Scientist: The target is the lipocalin-like domain-containing protein from Puia.

Target sequence: MLVICIAISCSKNNGNGNNNNNADSALIKTNLIVLSAWKYDTSGLDTNNSFTITQGGDTTVVPPCERDDSWTFASNNTGTVNTGTKHCTVGEAQTSSFTWSLSTDTKTLKASFNPVLQSGVTILKLDSTHFWVYRDSTYLGVNYRYIVELKH

Starting minibinder: NKEEEKEKKIKEAKELIKELDEEEKFLEERRKKKKGDPRSIDSFLIQAIRFEKFALRVLIKELKAQ

In silico complex, binder last:
Amino acid sequence: MLVICIAISCSKNNGNGNNNNNADSALIKTNLIVLSAWKYDTSGLDTNNSFTITQGGDTTVVPPCERDDSWTFASNNTGTVNTGTKHCTVGEAQTSSFTWSLSTDTKTLKASFNPVLQSGVTILKLDSTHFWVYRDSTYLGVNYRYIVELKH
Amino acid sequence: NKEEEKEKKIKEAKELIKELDEEEKFLEERRKKKKGDPRSIDSFLIQAIRFEKFALRVLIKELKAQ
Repeated sequence: MLVICIAISCSKNNGNGNNNNNADSALIKTNLIVLSAWKYDTSGLDTNNSFTITQGGDTTVVPPCERDDSWTFASNNTGTVNTGTKHCTVGEAQTSSFTWSLSTDTKTLKASFNPVLQSGVTILKLDSTHFWVYRDSTYLGVNYRYIVELKH
Repeated sequence: NKEEEKEKKIKEAKELIKELDEEEKFLEERRKKKKGDPRSIDSFLIQAIRFEKFALRVLIKELKAQ
């Protein structure tokens, strides 16, 4: 018998890492976000705290030339907007770059160069086919939630 | 007085929309002079103004329905 032993001297590698729940969540959400390009689907206001669009936006809010944009996120926290086949201005660039980040608790997304995204938006739904975000704002004492739904 | 407060909010929202309309027009003219990048700061400012006007229009609609 005897293979005892062994009280082996063990290596102390960093094996006492409890996983970091935020780091695991960030990896999962990052993988979903970077999986493929996202496109505008719809947007509007939630006026009754239901987390659903109750008042849909129209072309005065998101014009047709912005509705065929696609957003490609990369895992190095950069990204590219492709303006698609419809252009809002003559001579506009076909692509533009941006940076993005998830908050430590992975609930907030920020992206550069968009005033709404620079202040941060909350992820409402993120899975392999949905990327829904929102921001609350108050208008003369009344809170509305602006929801944007992306798809691919 | 709830009715007076509601009418005051509607009036304030309408005035804000008028101010935002003027600001949007100014930015649209400035953006025309700077042809090119659709992701310019002026394009994002215009988008933010459009969202704010939309929310104010919805607020007026809901106040009138009360």

Colleague: All structures and effects on binding here come from computer prediction rather than laboratory measurement.

Scientist: What does p.Lys35Pro/p.Val58Tyr do to the binder?

Colleague: It is computed to be strongly unfavorable. In the binder's second helix, Val58 rests against target Leu45, Gln55 and Tyr144; tyrosine keeps Gln55 and adds Thr47 but loses the other two. Pro35, in the loop, only grazes the target. Either mutation could be responsible, and the start remains the working design.

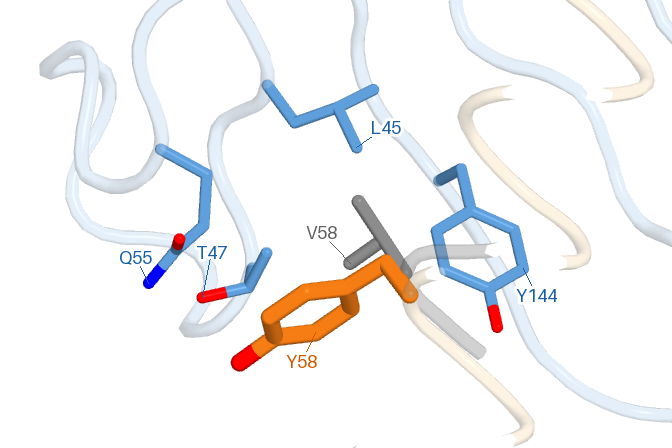
Position 58 in p.Val58Tyr, with the old side chain gray, the new one orange, and target Leu45, Thr47, Gln55 and Tyr144 blue. The close-ups each come from a single predicted structure, whose polar contacts are dashed; only those that persist from model to model count as bonds in the text.

Scientist: And p.Lys32Arg/p.Leu59Val?

Colleague: That variant is computed to be very unfavorable, with no reliable placement on the target. Binder Lys32, in the first helix, has no steady contact, while Leu59 nestles against target Tyr139, Leu140, Val142 and Tyr144. Without a dependable structure, the cause stays unclear.

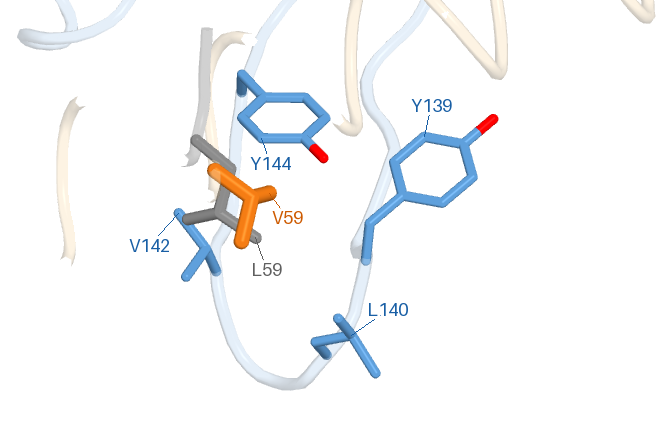
The p.Leu59Val site beside target Tyr139, Leu140, Val142 and Tyr144.

Scientist: How does p.Asp37Glu/p.Phe44Tyr fare?

Colleague: The pair is computed to be favorable and becomes the working design. Binder Tyr44 keeps phenylalanine's packing against target Phe113, Asn114 and Pro115. Position 37, previously without a steady partner, gains a backbone-to-backbone hydrogen bond with target Ala93, and binder Gln47 bonds to target Glu66. The credit cannot be divided.

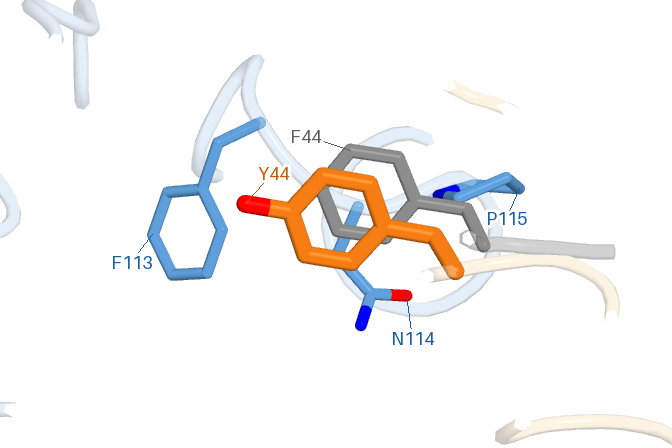
A view of p.Phe44Tyr with target Phe113, Asn114 and Pro115.

Scientist: What about p.Leu16Tyr/p.Phe54Leu?

Colleague: It is computed to be unfavorable and is dropped. Binder Phe54 spreads over target Leu45, Gln55, Gly56, Gly57 and Val61, whereas the smaller leucine reaches only Leu45. In the first helix, Tyr16 loses leucine's contact with target Leu140. The combined loss of packing may explain it.

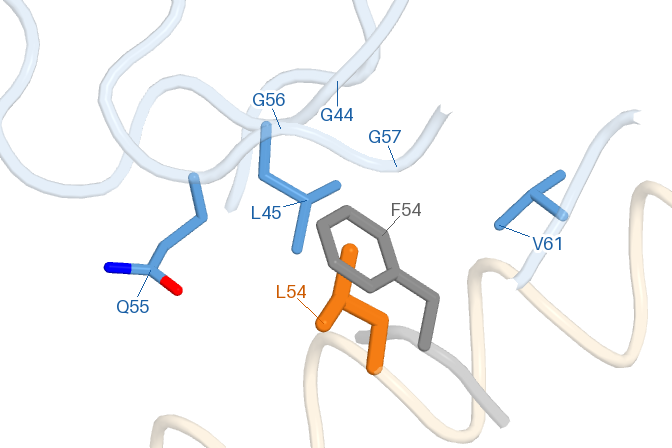
The p.Phe54Leu site among target Gly44, Leu45, Gln55, Gly56, Gly57 and Val61.

Scientist: What happens with p.Ser40Ile/p.Val58Tyr?

Colleague: This is computed to be favorable, so both mutations join the working design. Binder Ser40 has no steady contact, but the larger, nonpolar isoleucine lies against target Val81, Thr83, Gln94, Thr95 and Ser96. Tyr58 meets target Thr47, Gln55 and Tyr144. As the binder shifts, its Gly36 backbone bonds to target Gln94 and its Tyr44 to target Asp69. Tyr58 also appears in an unfavorable pair, so its value may depend on context.

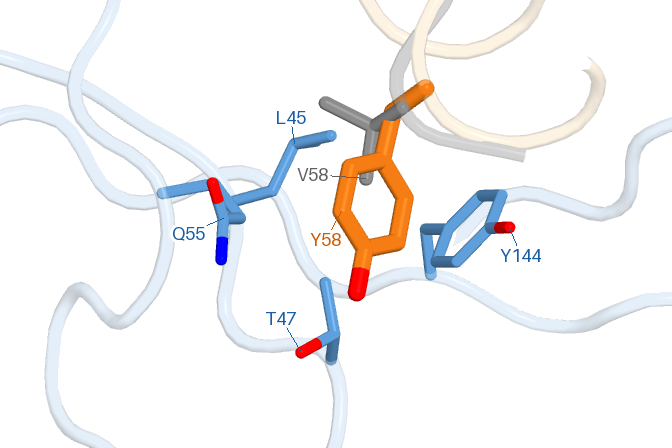
A view of p.Val58Tyr with target Leu45, Thr47, Gln55 and Tyr144.

Scientist: And p.Arg39Leu/p.Tyr58Pro?

Colleague: That is computed to be severely unfavorable, and no trustworthy complex emerges. It removes binder Arg39, which touches target Gln94, along with the Tyr58 ring. Proline lacks the backbone hydrogen needed within a helix, making it a plausible cause, though it isn't tested alone.

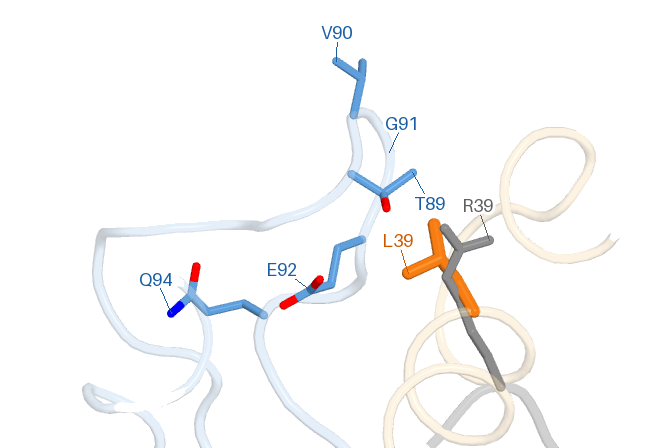
The p.Arg39Leu site near target Thr89, Val90, Gly91, Glu92 and Gln94.

Scientist: How about p.Leu45Tyr/p.Phe54His?

Colleague: Together they are computed to be strongly unfavorable. The more polar His54 keeps target Leu45, meets Asp58 and bonds to Tyr146, but leaves Gln55, Gly56, Gly57 and Val61. Binder Tyr45 trades target Ile8 for Phe113 and Asn114, retaining Pro115. The binder's Gly36 bond to target Gln94 also goes, so the new contacts apparently fail to compensate.

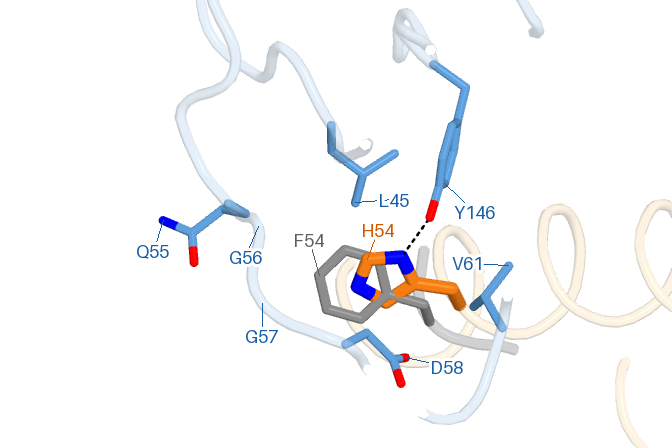
A view of p.Phe54His with target Leu45, Gln55, Asp58, Val61 and Tyr146.

Scientist: What comes of p.Glu37Ser/p.Tyr58Arg?

Colleague: The change is computed to be unfavorable. Binder Ser37 bonds to target Ser96, which glutamate packs against. Arg58 bonds to target Gln55 and touches Leu45, but gives up Thr47 and Tyr144. A flexible, charged chain may suit this spot less than a ring, despite the added hydrogen bonds.

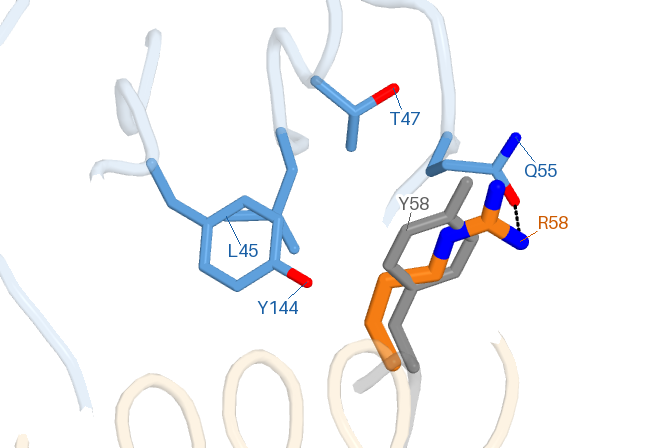
The p.Tyr58Arg site with target Leu45, Thr47, Gln55 and Tyr144.

Scientist: And p.Gln47Asn/p.Ala55Leu?

Colleague: It is computed to be highly unfavorable. The shorter Asn47 loses glutamine's hydrogen bond to target Glu66 and touches Pro115 instead. Binder Leu55 keeps target Tyr139 but exchanges Leu45 for Tyr144. The whole binder moves, perhaps because leucine needs more room than alanine.

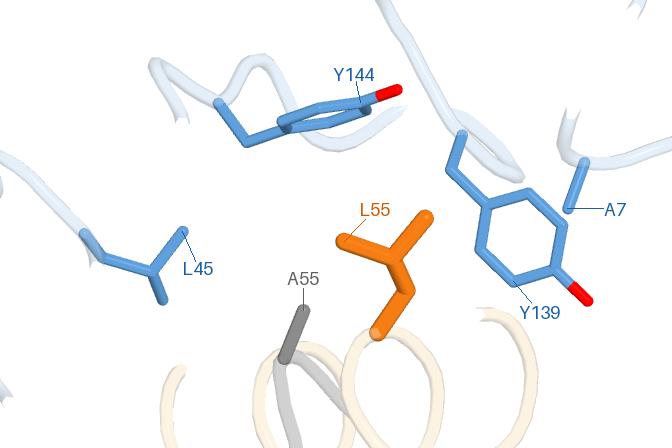
A view of p.Ala55Leu with target Ala7, Leu45, Tyr139 and Tyr144.

Scientist: What does p.Glu52Ile/p.Tyr58Phe do?

Colleague: It is computed to be roughly neutral, so the working design stands. Binder Ile52 touches target Ala7 and Tyr139, just as glutamate does. Phe58 keeps target Thr47 and Gln55 while swapping Tyr144 for Leu45. This suggests the ring matters more than its hydroxyl here.

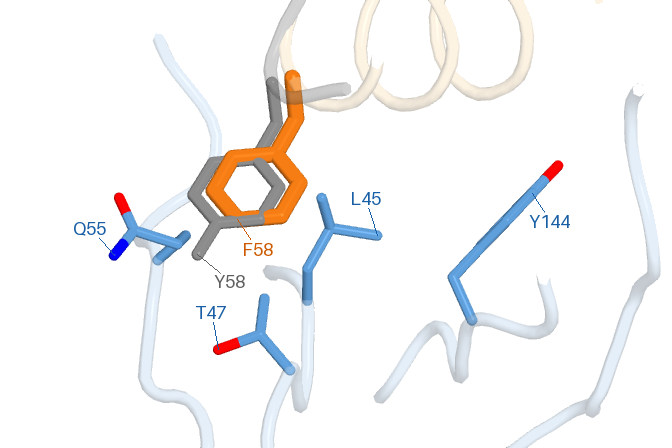
The p.Tyr58Phe site beside target Leu45, Thr47, Gln55 and Tyr144.

Scientist: How does p.Arg50Gln/p.Phe51Tyr turn out?

Colleague: This variant is computed to be very unfavorable. Uncharged Gln50 still touches target Val61 but cannot keep arginine's salt bridge with Glu66. Binder Tyr51 retains target Val61 and Tyr146 while losing Ser43. Both the missing charge and a hydroxyl on a packed ring could contribute.

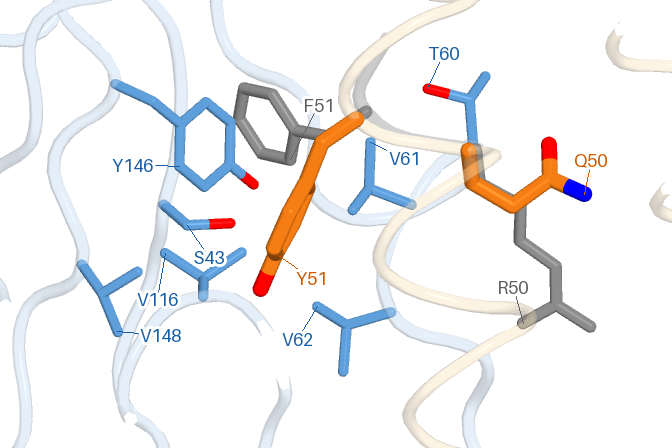
The p.Arg50Gln/p.Phe51Tyr pair with target Ser43, Thr60, Val61, Val62 and Tyr146.

Scientist: What about p.Leu27Met/p.Gly36Ala?

Colleague: It is computed to be sharply unfavorable. Position 27, in the first helix, has no steady target contact either way. Ala36 loses the loop's backbone bond to target Gln94, and the binder shifts. Glycine allows backbone angles that other residues resist, which this loop may need.

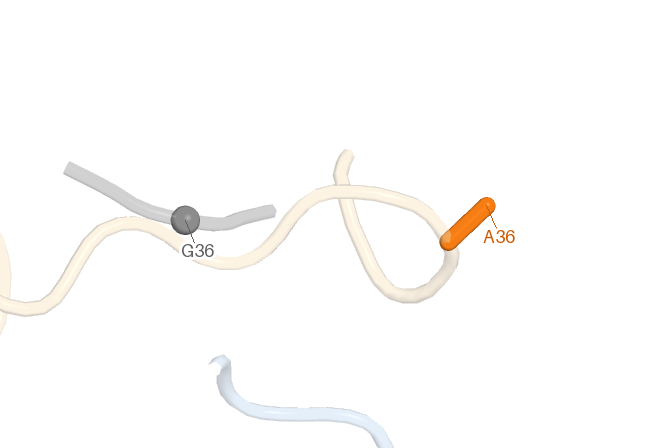
The p.Gly36Ala site, with the old binder overlaid on the new pose and no target residue near enough to draw.

Scientist: And p.Lys9Tyr/p.Gly36Thr?

Colleague: That too is computed to be strongly unfavorable. Binder Tyr9 leans on target Leu140, which lysine only brushes. However, Thr36 loses the bond to target Gln94, binder Ile40 leaves that residue too, and the pose changes. The loop is again a likely cause.

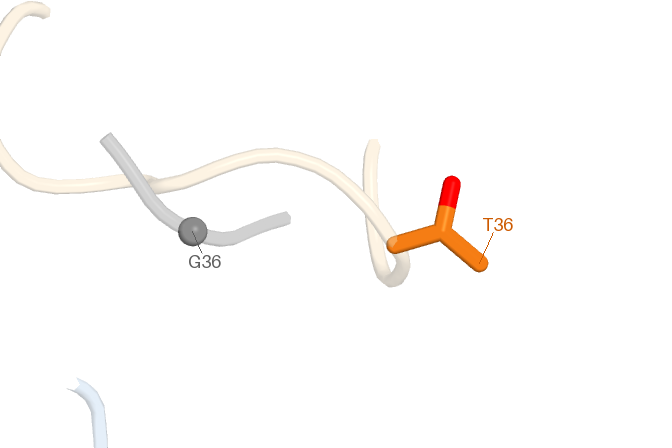
The p.Gly36Thr site, with the old binder superposed on the new pose and no target residue close enough to show.

Scientist: What happens with p.Gly36Thr/p.Glu37Ser?

Colleague: The pair is computed to be heavily unfavorable. Neither position keeps a steady contact, so their links to target Gln94 and Ser96 vanish, and binder Ile40 loses target Gln94 and Thr95. Ser37 does reach Ser96 in the earlier variant that keeps glycine, which points toward Thr36.

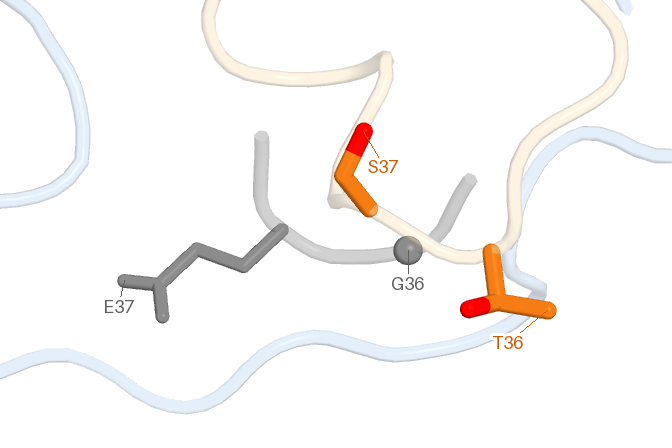
The p.Gly36Thr/p.Glu37Ser pair, with the old binder overlaid on the new pose and no target residue within drawing range.

Scientist: How about p.Phe54Leu/p.Leu59Val?

Colleague: This combination is computed to be favorable and becomes the working design. Binder Leu54 again touches only target Leu45, while Val59 keeps target Leu140, Val142 and Tyr144 and adds Tyr139. Binder Arg31 gains a salt bridge with target Glu66. Two smaller side chains might let the helix settle better, but the contacts don't establish that. Each mutation also appears in an unfavorable pair, so neither is an improvement in every setting.

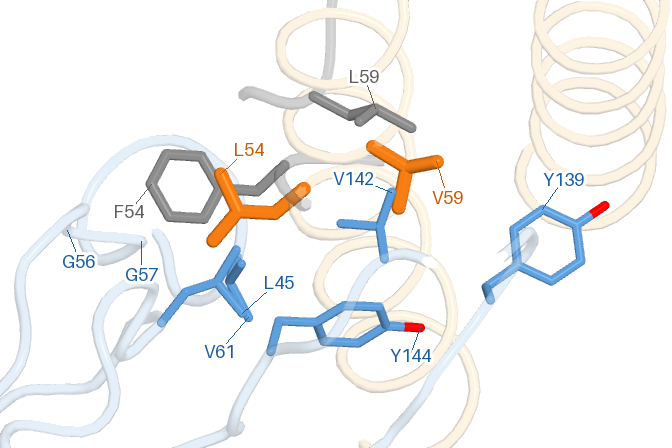
The p.Phe54Leu/p.Leu59Val pair with target Leu45, Val61, Tyr139, Val142 and Tyr144.

Scientist: And p.Arg39Tyr/p.Ala48Val?

Colleague: It is computed to make little difference and isn't kept. Binder Tyr39 trades arginine's hydrogen bond to target Thr89 for packing against Gln94. Val48 meets target Asn114 and Val116, where alanine only skims Val116. With binder Glu37 losing its bond to target Ser96, gains and losses may cancel.

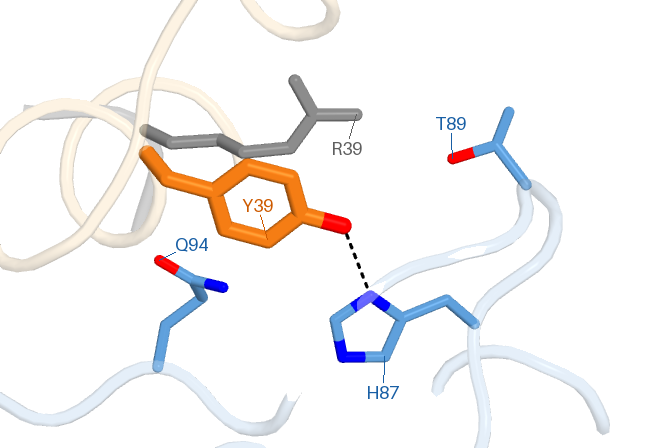
The p.Arg39Tyr site near target His87, Thr89 and Gln94.

Scientist: What does p.Ala55Ile/p.Leu63Phe do?

Colleague: It is computed to be very unfavorable. Binder Ala55 fits against target Leu45, Tyr144 and Tyr146, yet isoleucine keeps only Tyr144. Phe63 adds target Leu140 to Val142, but binder Tyr58 loses its bond to the target's Thr47 backbone. As with leucine, bulk at 55 may push the helix away.

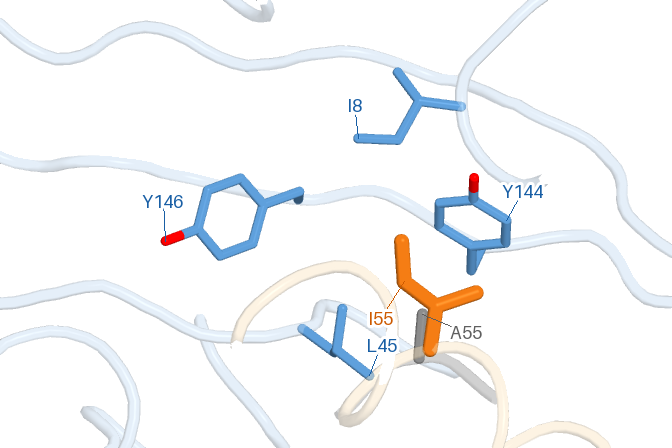
A view of p.Ala55Ile with target Ile8, Leu45, Tyr144 and Tyr146.

Scientist: And p.Gly36Tyr/p.Phe51Tyr?

Colleague: That is computed to be unfavorable. Binder Tyr51 gains hydrogen bonds with target Ser43 and Tyr146 but loses phenylalanine's packing against Gly44 and Val148. Tyr36 loses the bond to target Gln94. Both losses could matter, and the working design stays.

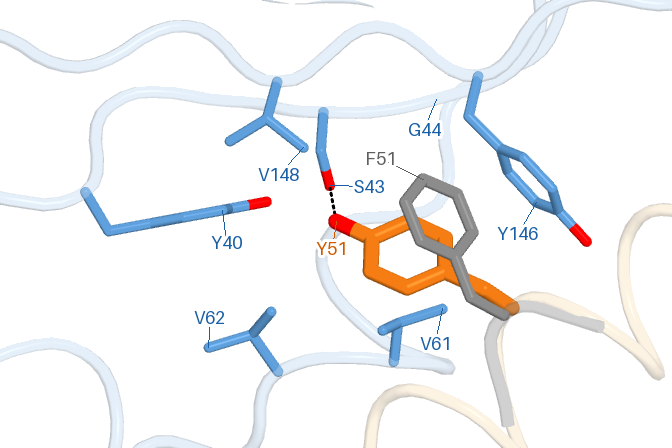
The p.Phe51Tyr site among target Ser43, Gly44, Val61, Tyr146 and Val148.

Scientist: Which design is best overall?

Colleague: The one carrying p.Asp37Glu/p.Ser40Ile/p.Phe44Tyr/p.Phe54Leu/p.Val58Tyr/p.Leu59Val. Together these are computed to be strongly favorable relative to the start, with a confidently predicted interface.

Final sequence: NKEEEKEKKIKEAKELIKELDEEEKFLEERRKKKKGEPRIIDSYLIQAIRFEKLALRYVIKELKAQ

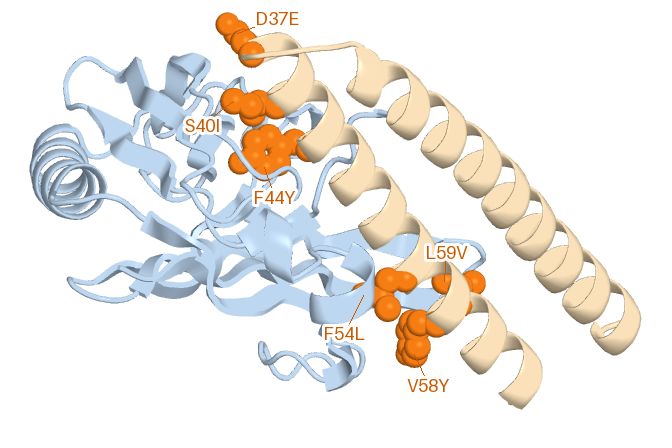
The final complex, with the target pale blue, the binder pale orange and side chains differing from the start as orange spheres.

Scientist: What does this target want from a binder?

Colleague: The predictions favor a second helix that packs along its length. At one end, nonpolar Ile40 covers target Thr83 and Gln94 through Ser96, beside Glu37, which bonds to Ser96. Binder Tyr44 meets target Trp71, Val81 and Phe113 while bonding to Asp69. In the middle, the binder's long polar Gln47 and positively charged Arg31 and Arg50 engage target Glu66, and Phe51 lies against target Val61, Tyr146 and Val148.

Farther along, they favor a small residue at 55, an aromatic ring at 58 against target Thr47, and leucine at 54 paired with valine at 59, the latter against target Tyr139, Leu140, Val142 and Tyr144.

They disfavor variants that replace Gly36, enlarge Ala55, add a hydroxyl to Phe51, put proline or arginine at 58, or weaken the links from 47 and 50 to target Glu66. Since every mutation comes paired with another, these preferences remain inferences.